Scientist: The starting design is an antibody Fv: VH: QITLKESGPTLVKPTQTLTLTCTFSGFQLISGFSYISWIRQPPGKALEWLALIYYNDKKLNNPSLKSRLTVTKDTSKNQVVLTMTNMDPVDTATYYCARAFDIFEFYYWGQGTLVTVSS VL: DIQMTQSPSSLSTSVGDRVTITCRASQGISNKLAWYQQKPGKAPKLLIYEASSLNSGVASRFSGSGSGTDFTFTISSLQPEDVATYFCQQSYSNPATFGQGTKLEIK

Its target is a bacterial plasmid stabilization system protein: MKEIIFHPLAQQELDDAIGYYKTQDKAIALEFLNTVESSTNLLTRYPELGLKFRGSVRRLVISKFPYSLLYRLLDGEQIYILAIAHHKQKPNYWRKRK

Predicted starting complex, target first:
């Protein structure tokens, strides 16, 4: 099974988004987490599901939420999540993430 | 569709070590807001929470079990493993793994596995 | 540990009746109380979290109320599929602890 690896800043973005939704409605926070978890699980089976976005980076839009997964396929069957990007962020704000 | 399934021996002798595996699918452990817990239910008795583990291997155990419990995970296999030492007939129970959100709120449960401890 | 005491231990009533189950915590737990349904041979199912919030996909005839130490679980109109054991659980402090359960039967 392909391994999911998070850039530290992507990990922070995920937990910040969950925390934000939790202050509004815990049911929405759980739905967001479930959707992100399901999306990453789908990538372990269908790594090319996200559309090519910029260079080697692919983008998968998160259903029903204004976020996208930005990720790269690495050698050795790894999926590297660069960002959990809110759609209102500046374009390419993640660009220097390695 | 989120699922969890417990596996391991159904019969253990007193003093032996129990090892149970929780295999989950439909999600990945990726957040500090979600974790896998082990919970048991002796026949005809209340549920008892045992332990939890986060994606980053942070753990919490029920203090009453005096470090008899070890919880580990293998992310590449979507598995969480409970090890419980020095089993006794009072430890006879159905053992569940469950996915929690936030703190002790258990939204998804495995079917459970009955473990009998007897001579 | 926080002890959770449920009442009654068993209850037999008719389809369509209102069912009330109570749960008492040995100390204040704010609203950190969940209710679970468990059918024979099955795992528990989370019905209510934070005393009164209905979990996704749970029928609206189920409800909960209370805070502090005294909590109530209600089925507004009992259905045949509601035959089960019901448990409360505090989510306030480690370790999480559960009530002993209320076995609900029809007639």
């Amino acid at each position: 099974m392909k391994e999911i690896i998070f850039h530290p800043l992507a990990q922070q973005e995920l937990d910040d988004a969950i925390g934000y939704y939790k202050t509004q409605d815990k049911a929405i926070a759980l739905e967001f987490l479930n959707t992100v978890e399901s999306s990453t699980n789908l990538l372990t089976r269908y790594p090319e599901l996200g559309l090519k976005f910029r260079g080697s980076v692919r983008r998968l839009v998160i259903s029903k939420f204004p976020y996208s997964l930005l990720y790269r396929l690495l050698d050795g069957e790894q999926i590297y999540i660069l960002a959990i990007a809110h759609h209102k962020q500046k374009p390419n704000y993640w660009r220097k993430r390695k | 569709q989120i699922t969890l399934k417990e596996s391991g021996p159904t019969l253990v002798k007193p003093t032996q070590t129990l090892t149970l595996t929780c295999t989950f699918s439909g999600f990945q452990l990726i957040s500090g807001f979600s974790y896998i817990s082990w919970i048991r239910q002796p026949p005809g008795k209340a549920l008892e929470w045992l332990a939890l583990i986060y994606y980053n291997d942070k753990k919490l155990n029920n203090p009453s079990l005096k470090s008899r419990l070890t919880v580990t995970k293998d992310t590449s296999k979507n598995q969480v493993v409970l090890t419980m030492t020095n089993m006794d007939p009072v430890d006879t129970a159905t053992y569940y793994c469950a996915r929690a959100f936030d703190i002790f709120e258990f939204y998804y449960w495995g079917q459970g596995t009955l473990v009998t401890v007897s001579s | 540990d926080i002890q959770m005491t449920q009442s009654p231990s068993s209850l037999s009533t008719s389809v369509g009746d209102r069912v009330t189950i109570t749960c008492r915590a040995s100390q204040g737990i704010s609203n950190k109380l969940a209710w679970y349904q468990q059918k024979p041979g099955k795992a528990p199912k989370l019905l209510i979290y934070e005393a009164s919030s209905l979990n996704s996909g749970v029928a609206s005839r189920f409800s909960g109320s209370g805070s502090g130490t005294d909590f109530t679980f209600t089925i507004s109109s009992l259905q045949p599929e509601d035959v089960a054991t019901y448990f409360c659980q505090q989510s306030y402090s480690n370790p999480a602890t559960f009530g002993q359960g209320t076995k609900l039967e029809i007639k």

How do they fit together?

Colleague: Every structure and binding outcome here is predicted rather than measured. Numbering runs sequentially along each chain. The Fv sits mostly against helices, with CDR-H1 reaching from target Gln11 and Asp15 to Asn41. In CDR-H3, heavy Phe101 meets a largely hydrophobic patch, while heavy Asp102 and Glu105 join light Glu50 in salt bridges to target Lys26. Each round is compared with the parent, the best design so far.

Scientist: Heavy Gln28, in CDR-H1, touches and hydrogen-bonds to target Asn41. Should I expect p.Gln28Asn to boost binding?

Colleague: No, expect little change, so the parent stays. The shorter amide bonds to target Thr40 and the Asn41 backbone, apparently an even trade.

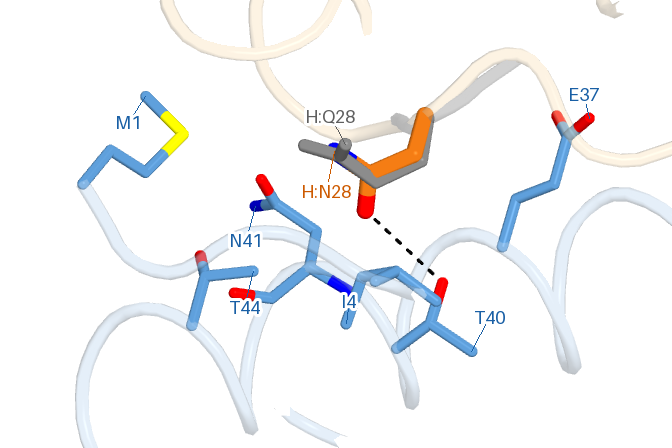
Heavy p.Gln28Asn, old side chain gray and new orange, with target residues including Thr40 and Asn41 in blue. These views use one predicted model apiece and draw its polar contacts as dashes; only those that persist from model to model count as bonds in the text.

Scientist: Give a verdict on heavy p.Gln28Phe, replacing that same amide: tighter, looser or the same?

Colleague: Tighter, as modelled, and it becomes the parent. The ring lies against target Ile4, Thr40 and Asn41. That broader packing probably outweighs losing the hydrogen bond and heavy Ile30's contacts with target Val36 and Glu37.

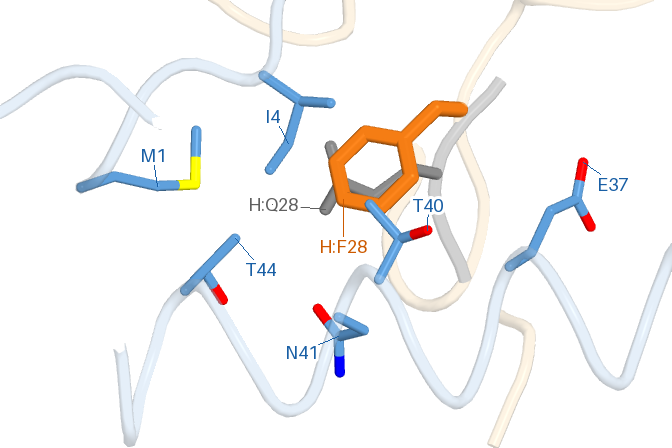
Heavy p.Gln28Phe with target Ile4, Thr40 and Asn41.

Scientist: Heavy Phe27 touches target Glu37, heavy Ser31 bonds to target Asp15, and heavy Tyr55 in CDR-H2 meets target Gln11. Does p.Phe27Lys/p.Ser31Arg/p.Tyr55His improve complementarity?

Colleague: No, predicted binding worsens sharply. No reliable placement emerges, so contacts cannot show which substitution is responsible.

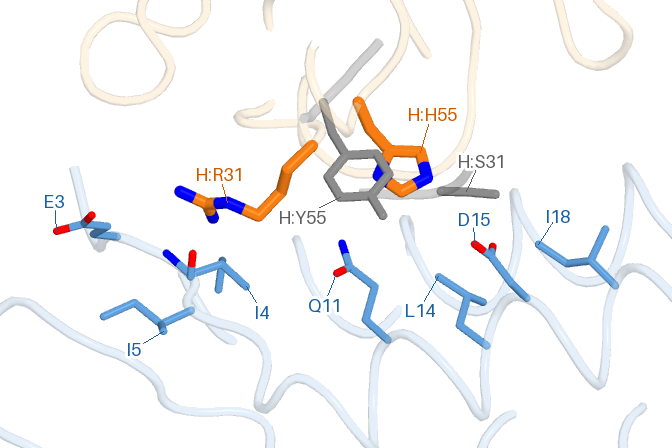
Heavy p.Ser31Arg/p.Tyr55His laid onto the parent's pose, with target Gln11 and Asp15.

Scientist: Heavy Gly32's backbone bonds to target Asp15, heavy Phe33 lies along that helix, and light Glu50 pairs with target Lys26. Should I expect a boost from heavy p.Gly32Leu/p.Phe33Ile with light p.Glu50Lys?

Colleague: No, expect a steep decline, with no trustworthy pose. Putting lysine opposite target Lys26 could cause repulsion, but that substitution is not isolated.

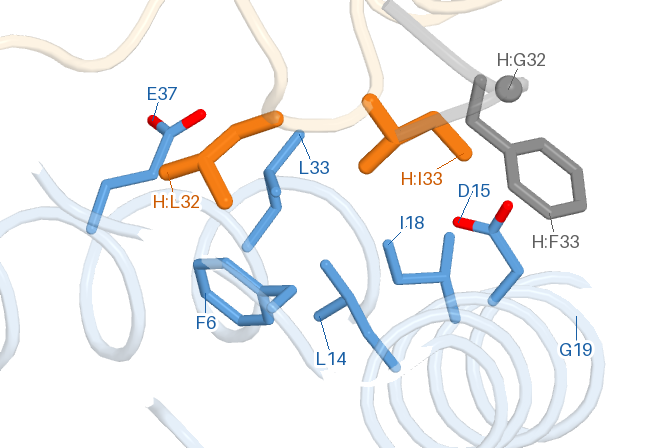
Heavy p.Gly32Leu/p.Phe33Ile laid onto the parent's pose, with target Asp15 and Ile18.

Scientist: Heavy Phe28 covers target Ile4, Thr40 and Asn41. Your verdict on p.Phe28Leu?

Colleague: Looser, by prediction. Leucine keeps target Ile4 and Thr40 but loses Asn41, suggesting that hydrophobicity alone cannot replace the ring.

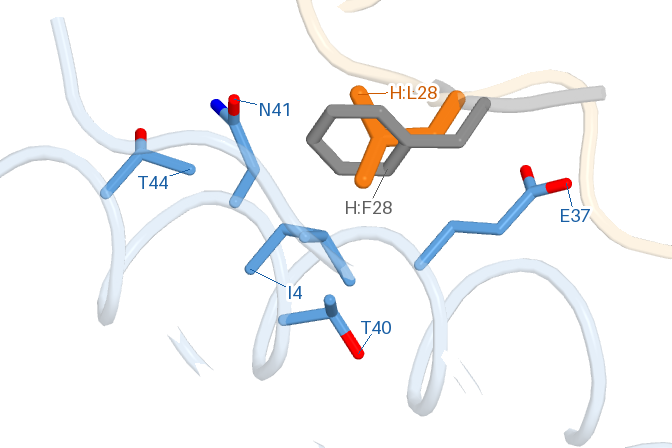
Heavy p.Phe28Leu with target Ile4, Thr40 and Asn41.

Scientist: Heavy Gly32 holds target Asp15 through its backbone. Does p.Gly32His improve the fit?

Colleague: No, modelled binding worsens. Histidine touches and bonds to target Asp15, but the backbone bond goes, and heavy Phe33 leaves target Gly19. The loop may sit less snugly.

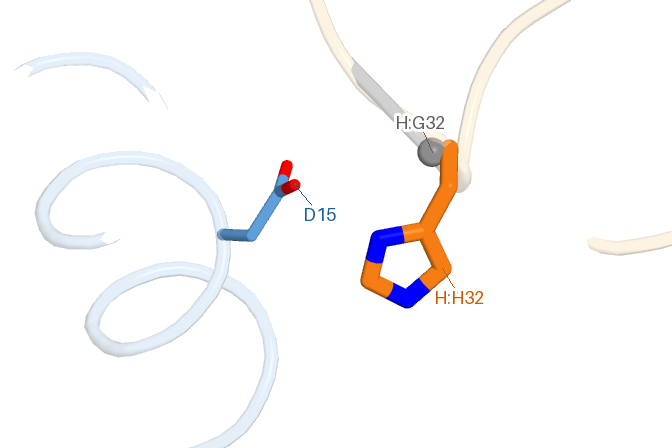
Heavy p.Gly32His with target Asp15.

Scientist: Heavy Phe27, Tyr55 and Tyr108 contact target Glu37, Gln11 and Asn34, respectively. Should I expect p.Phe27Trp/p.Tyr55Leu/p.Tyr108Ile to help?

Colleague: No, expect a decline. Tryptophan reaches target Ile4, Phe6 and Thr40, while heavy Phe28 loses its contacts and neither tyrosine replacement engages steadily. Any of those losses could contribute.

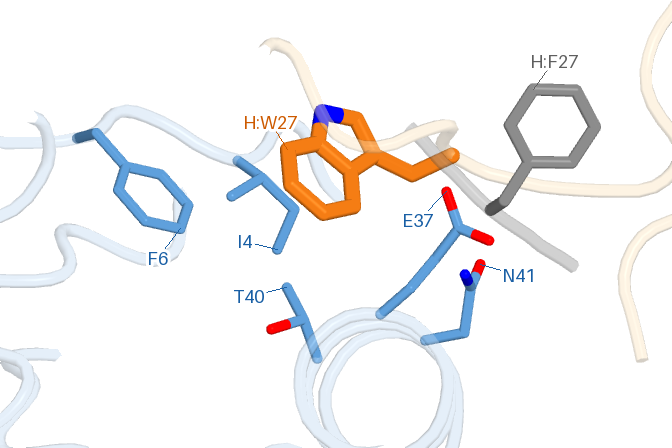
Heavy p.Phe27Trp, the parent laid onto the new pose, with target Ile4, Phe6 and Thr40.

Scientist: Heavy Ile30 touches target Phe6 and Leu14; heavy Phe33 covers target Asp15, Ile18, Gly19 and Lys22; heavy Ile103 has no lasting contact. Is p.Ile30Val/p.Phe33Tyr/p.Ile103Gln tighter, looser or the same?

Colleague: Predicted tighter, and all three carry forward. Valine trades packing against target Leu14 for Gln11, tyrosine keeps the ring's contacts, and glutamine stays unengaged. These small shifts neither explain the gain nor single out a substitution.

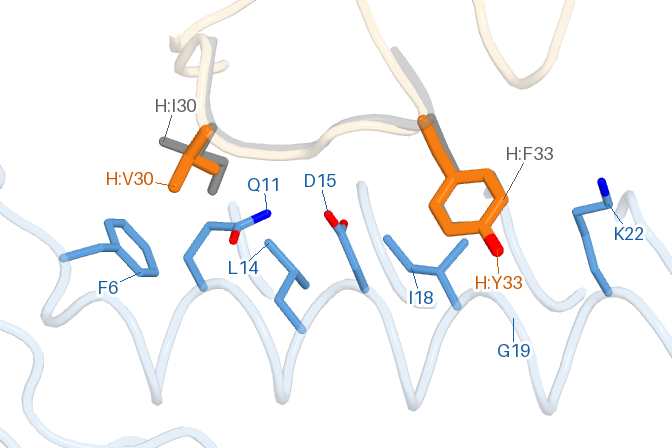
Heavy p.Ile30Val/p.Phe33Tyr with target Phe6, Gln11, Ile18 and Lys22.

Scientist: Heavy Phe27 and Phe28 span target Glu37 and the Ile4 patch, and light Glu50 pairs with target Lys26. Does heavy p.Phe27His/p.Phe28Arg with light p.Glu50Trp improve complementarity?

Colleague: No, computed binding is far worse. Histidine keeps target Glu37, arginine meets target Met1, Asn41 and Thr44, and tryptophan rests against target Lys26. Losing the Ile4 contact and the salt bridge may both matter.

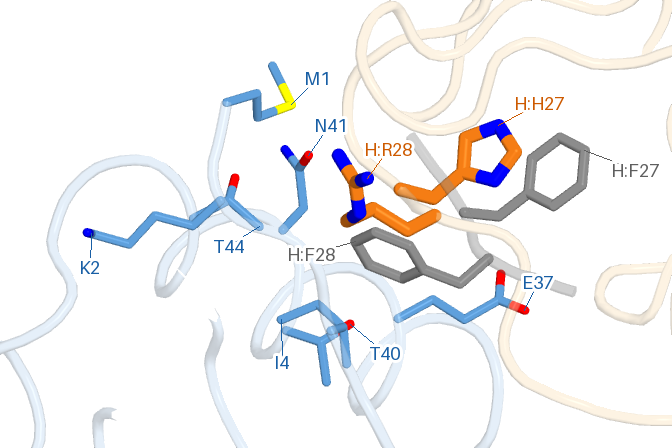
Heavy p.Phe27His/p.Phe28Arg with target Met1, Glu37, Asn41 and Thr44.

Scientist: Should I expect a boost from heavy p.Phe27Lys alone, replacing the ring against target Glu37?

Colleague: No, expect a decline. Lysine meets target Met1 instead of pairing with Glu37. Heavy Leu29 moves against target Phe6 and Leu14, and heavy Phe28 loses its contacts, suggesting a rearranged loop.

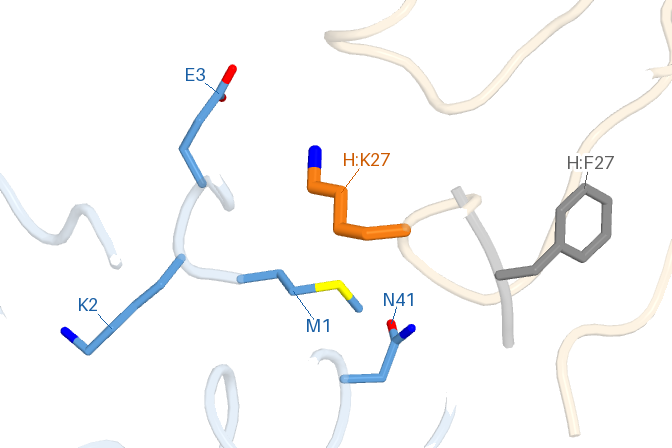
Heavy p.Phe27Lys, the parent laid onto the new pose, with target Met1 and Asn41.

Scientist: Your verdict on heavy p.Phe28Glu, replacing the ring over target Ile4, Thr40 and Asn41?

Colleague: Looser, as modelled. Glutamate keeps target Ile4 and bonds to Asn41 but loses Thr40, and heavy Tyr55 loses a hydrogen bond to target Gln11. A charge probably suits this partly nonpolar patch poorly.

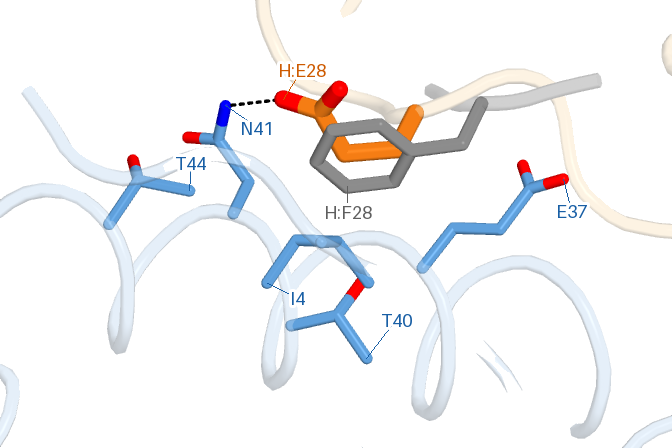
Heavy p.Phe28Glu with target Ile4, Thr40 and Asn41.

Scientist: Heavy Ser34, in CDR-H1, only grazes target Leu33. Does p.Ser34Met improve the fit?

Colleague: No, predicted binding is about unchanged, and the parent stays. Methionine packs against target Leu33, perhaps offset by heavy Phe28 leaving target Thr40 and Asn41, and heavy Arg99 losing its bond to target Asn34.

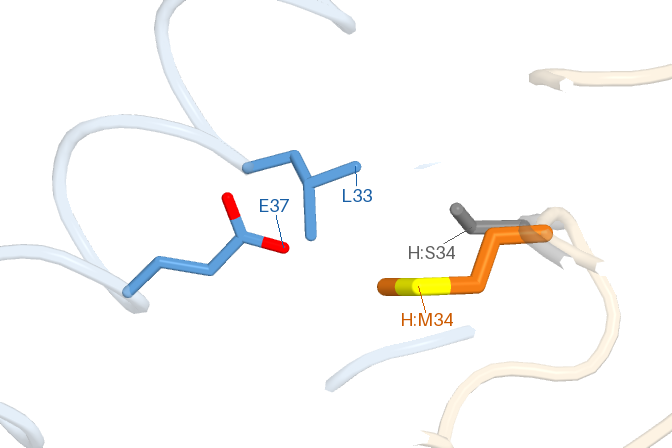
Heavy p.Ser34Met with target Leu33 and Glu37.

Scientist: Heavy Ser31 hydrogen-bonds to target Asp15. Should I expect p.Ser31Val to boost binding?

Colleague: No, expect a decline. Valine reaches target Leu14 but has no hydroxyl for Asp15, a likely cost. Heavy Tyr55 also loses target Gln11.

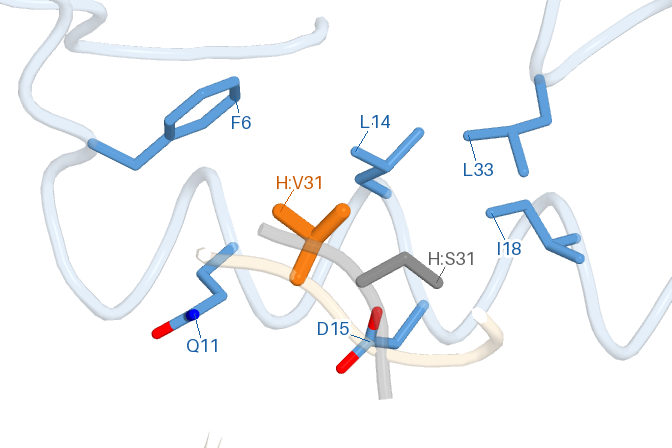
Heavy p.Ser31Val with target Gln11, Leu14 and Asp15.

Scientist: Back to heavy Gly32 and its backbone bond to target Asp15. Is p.Gly32Arg tighter, looser or the same?

Colleague: About the same by prediction, so it is not kept. Arginine adds packing against target Asp15 and preserves the backbone bond, which may be why it fares better than histidine.

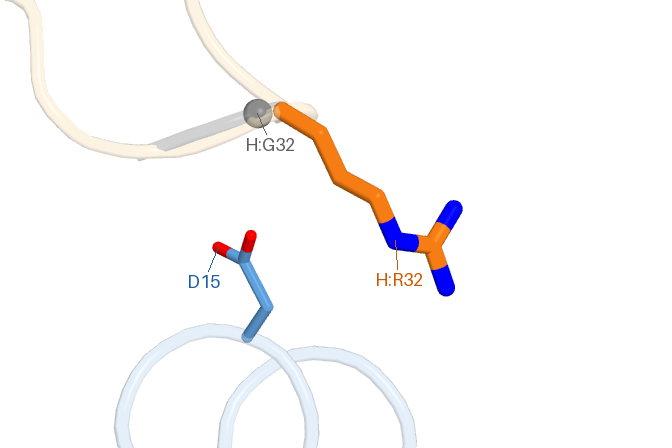
Heavy p.Gly32Arg with target Asp15.

Scientist: Heavy Phe101 nestles among target Ile18, Lys26, Ala29, Leu30 and Leu33. Does p.Phe101Gln improve complementarity?

Colleague: No, modelled binding worsens greatly. Glutamine retains only target Leu30, and heavy Asp102 loses packing against target Lys22. A polar amide presumably cannot cover this hydrophobic surface as the ring does.

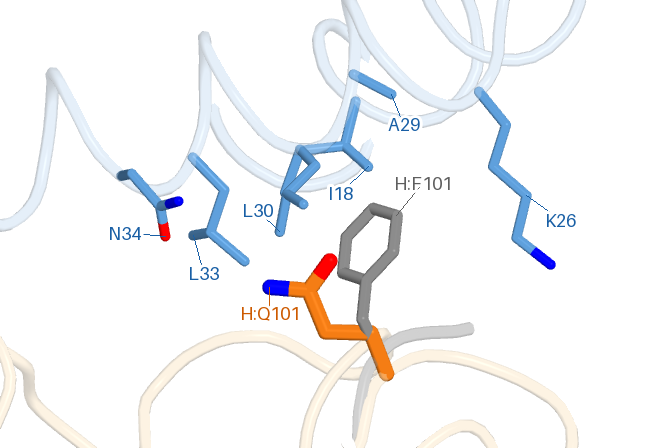
Heavy p.Phe101Gln with target Ile18, Leu30 and Leu33.

Scientist: Should I expect a boost from heavy p.Ser31Lys, replacing the hydroxyl bonded to target Asp15?

Colleague: No, expect a large decline. Lysine merely brushes target Gln11 and Asp15, forming no salt bridge, while heavy Phe28 and Val30 lose some packing. It is probably too long for this site.

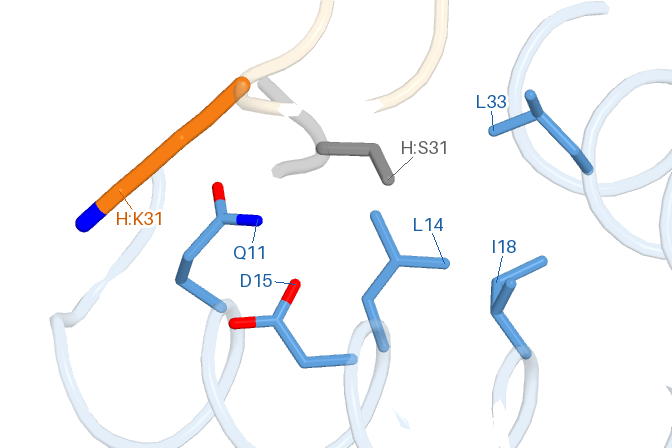
Heavy p.Ser31Lys with target Gln11 and Asp15.

Scientist: Heavy Tyr55 touches and hydrogen-bonds to target Gln11. Your verdict on p.Tyr55Phe?

Colleague: Much the same, as computed, and the parent stays. The ring still meets target Gln11, so the hydroxyl seems dispensable.

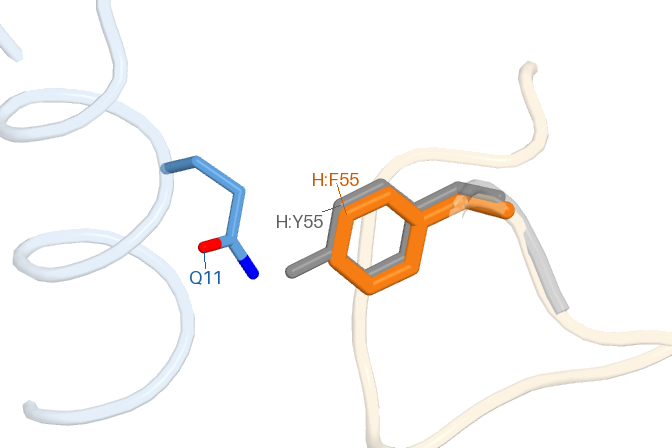
Heavy p.Tyr55Phe with target Gln11.

Scientist: Heavy Ser34 still just skims target Leu33. Does p.Ser34Val improve the fit?

Colleague: Yes, predicted binding improves, making this the parent. Valine also scarcely reaches target Leu33. Light Glu50 gains packing against target Lys26, but heavy Phe28 loses target Thr40 and Asn41, and heavy Tyr55 its hydrogen bond. The contacts do not explain the gain.

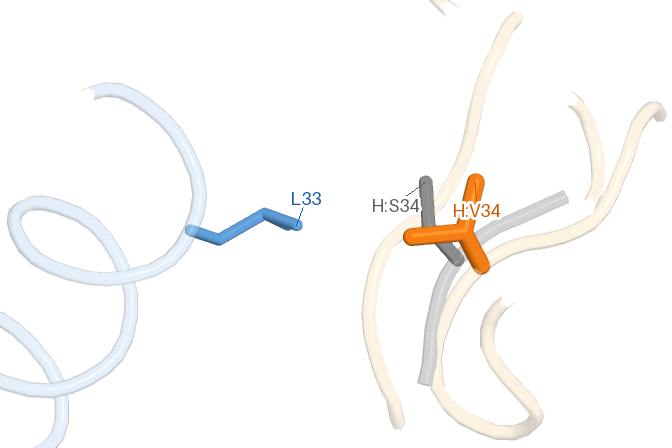
Heavy p.Ser34Val with target Leu33.

Scientist: Which design is best overall?

Colleague: The one carrying heavy p.Gln28Phe/p.Ile30Val/p.Phe33Tyr/p.Ser34Val/p.Ile103Gln, predicted to bind far better than the start, with a confidently modelled interface: VH: QITLKESGPTLVKPTQTLTLTCTFSGFFLVSGYVYISWIRQPPGKALEWLALIYYNDKKLNNPSLKSRLTVTKDTSKNQVVLTMTNMDPVDTATYYCARAFDQFEFYYWGQGTLVTVSS VL: DIQMTQSPSSLSTSVGDRVTITCRASQGISNKLAWYQQKPGKAPKLLIYEASSLNSGVASRFSGSGSGTDFTFTISSLQPEDVATYFCQQSYSNPATFGQGTKLEIK

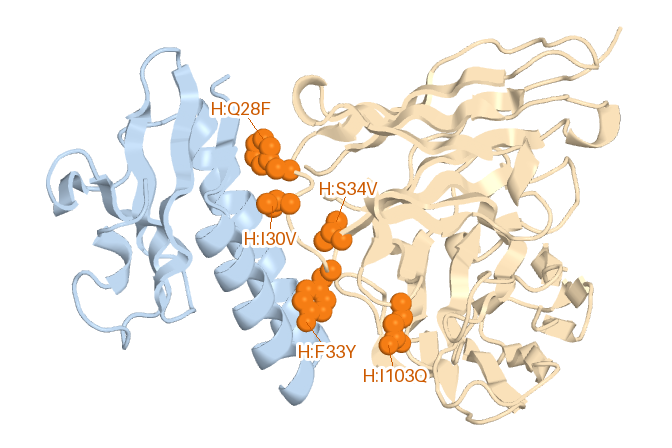
The final complex, target pale blue and binder pale orange, with substituted side chains as orange spheres.

Scientist: What does this target want from a binder?

Colleague: On the heavy chain, the predictions favor phenylalanine at 101 against target Ile18, Leu30 and Leu33, at 28 against target Ile4, and at 27 beside target Glu37. They favor a small hydrogen-bonding serine at heavy 31 and a backbone bond from heavy 32, both directed at target Asp15, plus valine at heavy 34. Heavy Val30, Tyr33 and Gln103 are supported only as a group, and heavy 55 accepts tyrosine or phenylalanine.

Acidic heavy Asp102, heavy Glu105 and light Glu50 still pair with target Lys26, though no round tests one alone. The predictions argue against lysine at heavy 27 or 31 despite the nearby target acids, and against leucine or glutamate at heavy 28, valine at heavy 31, histidine at heavy 32 and a polar amide at heavy 101.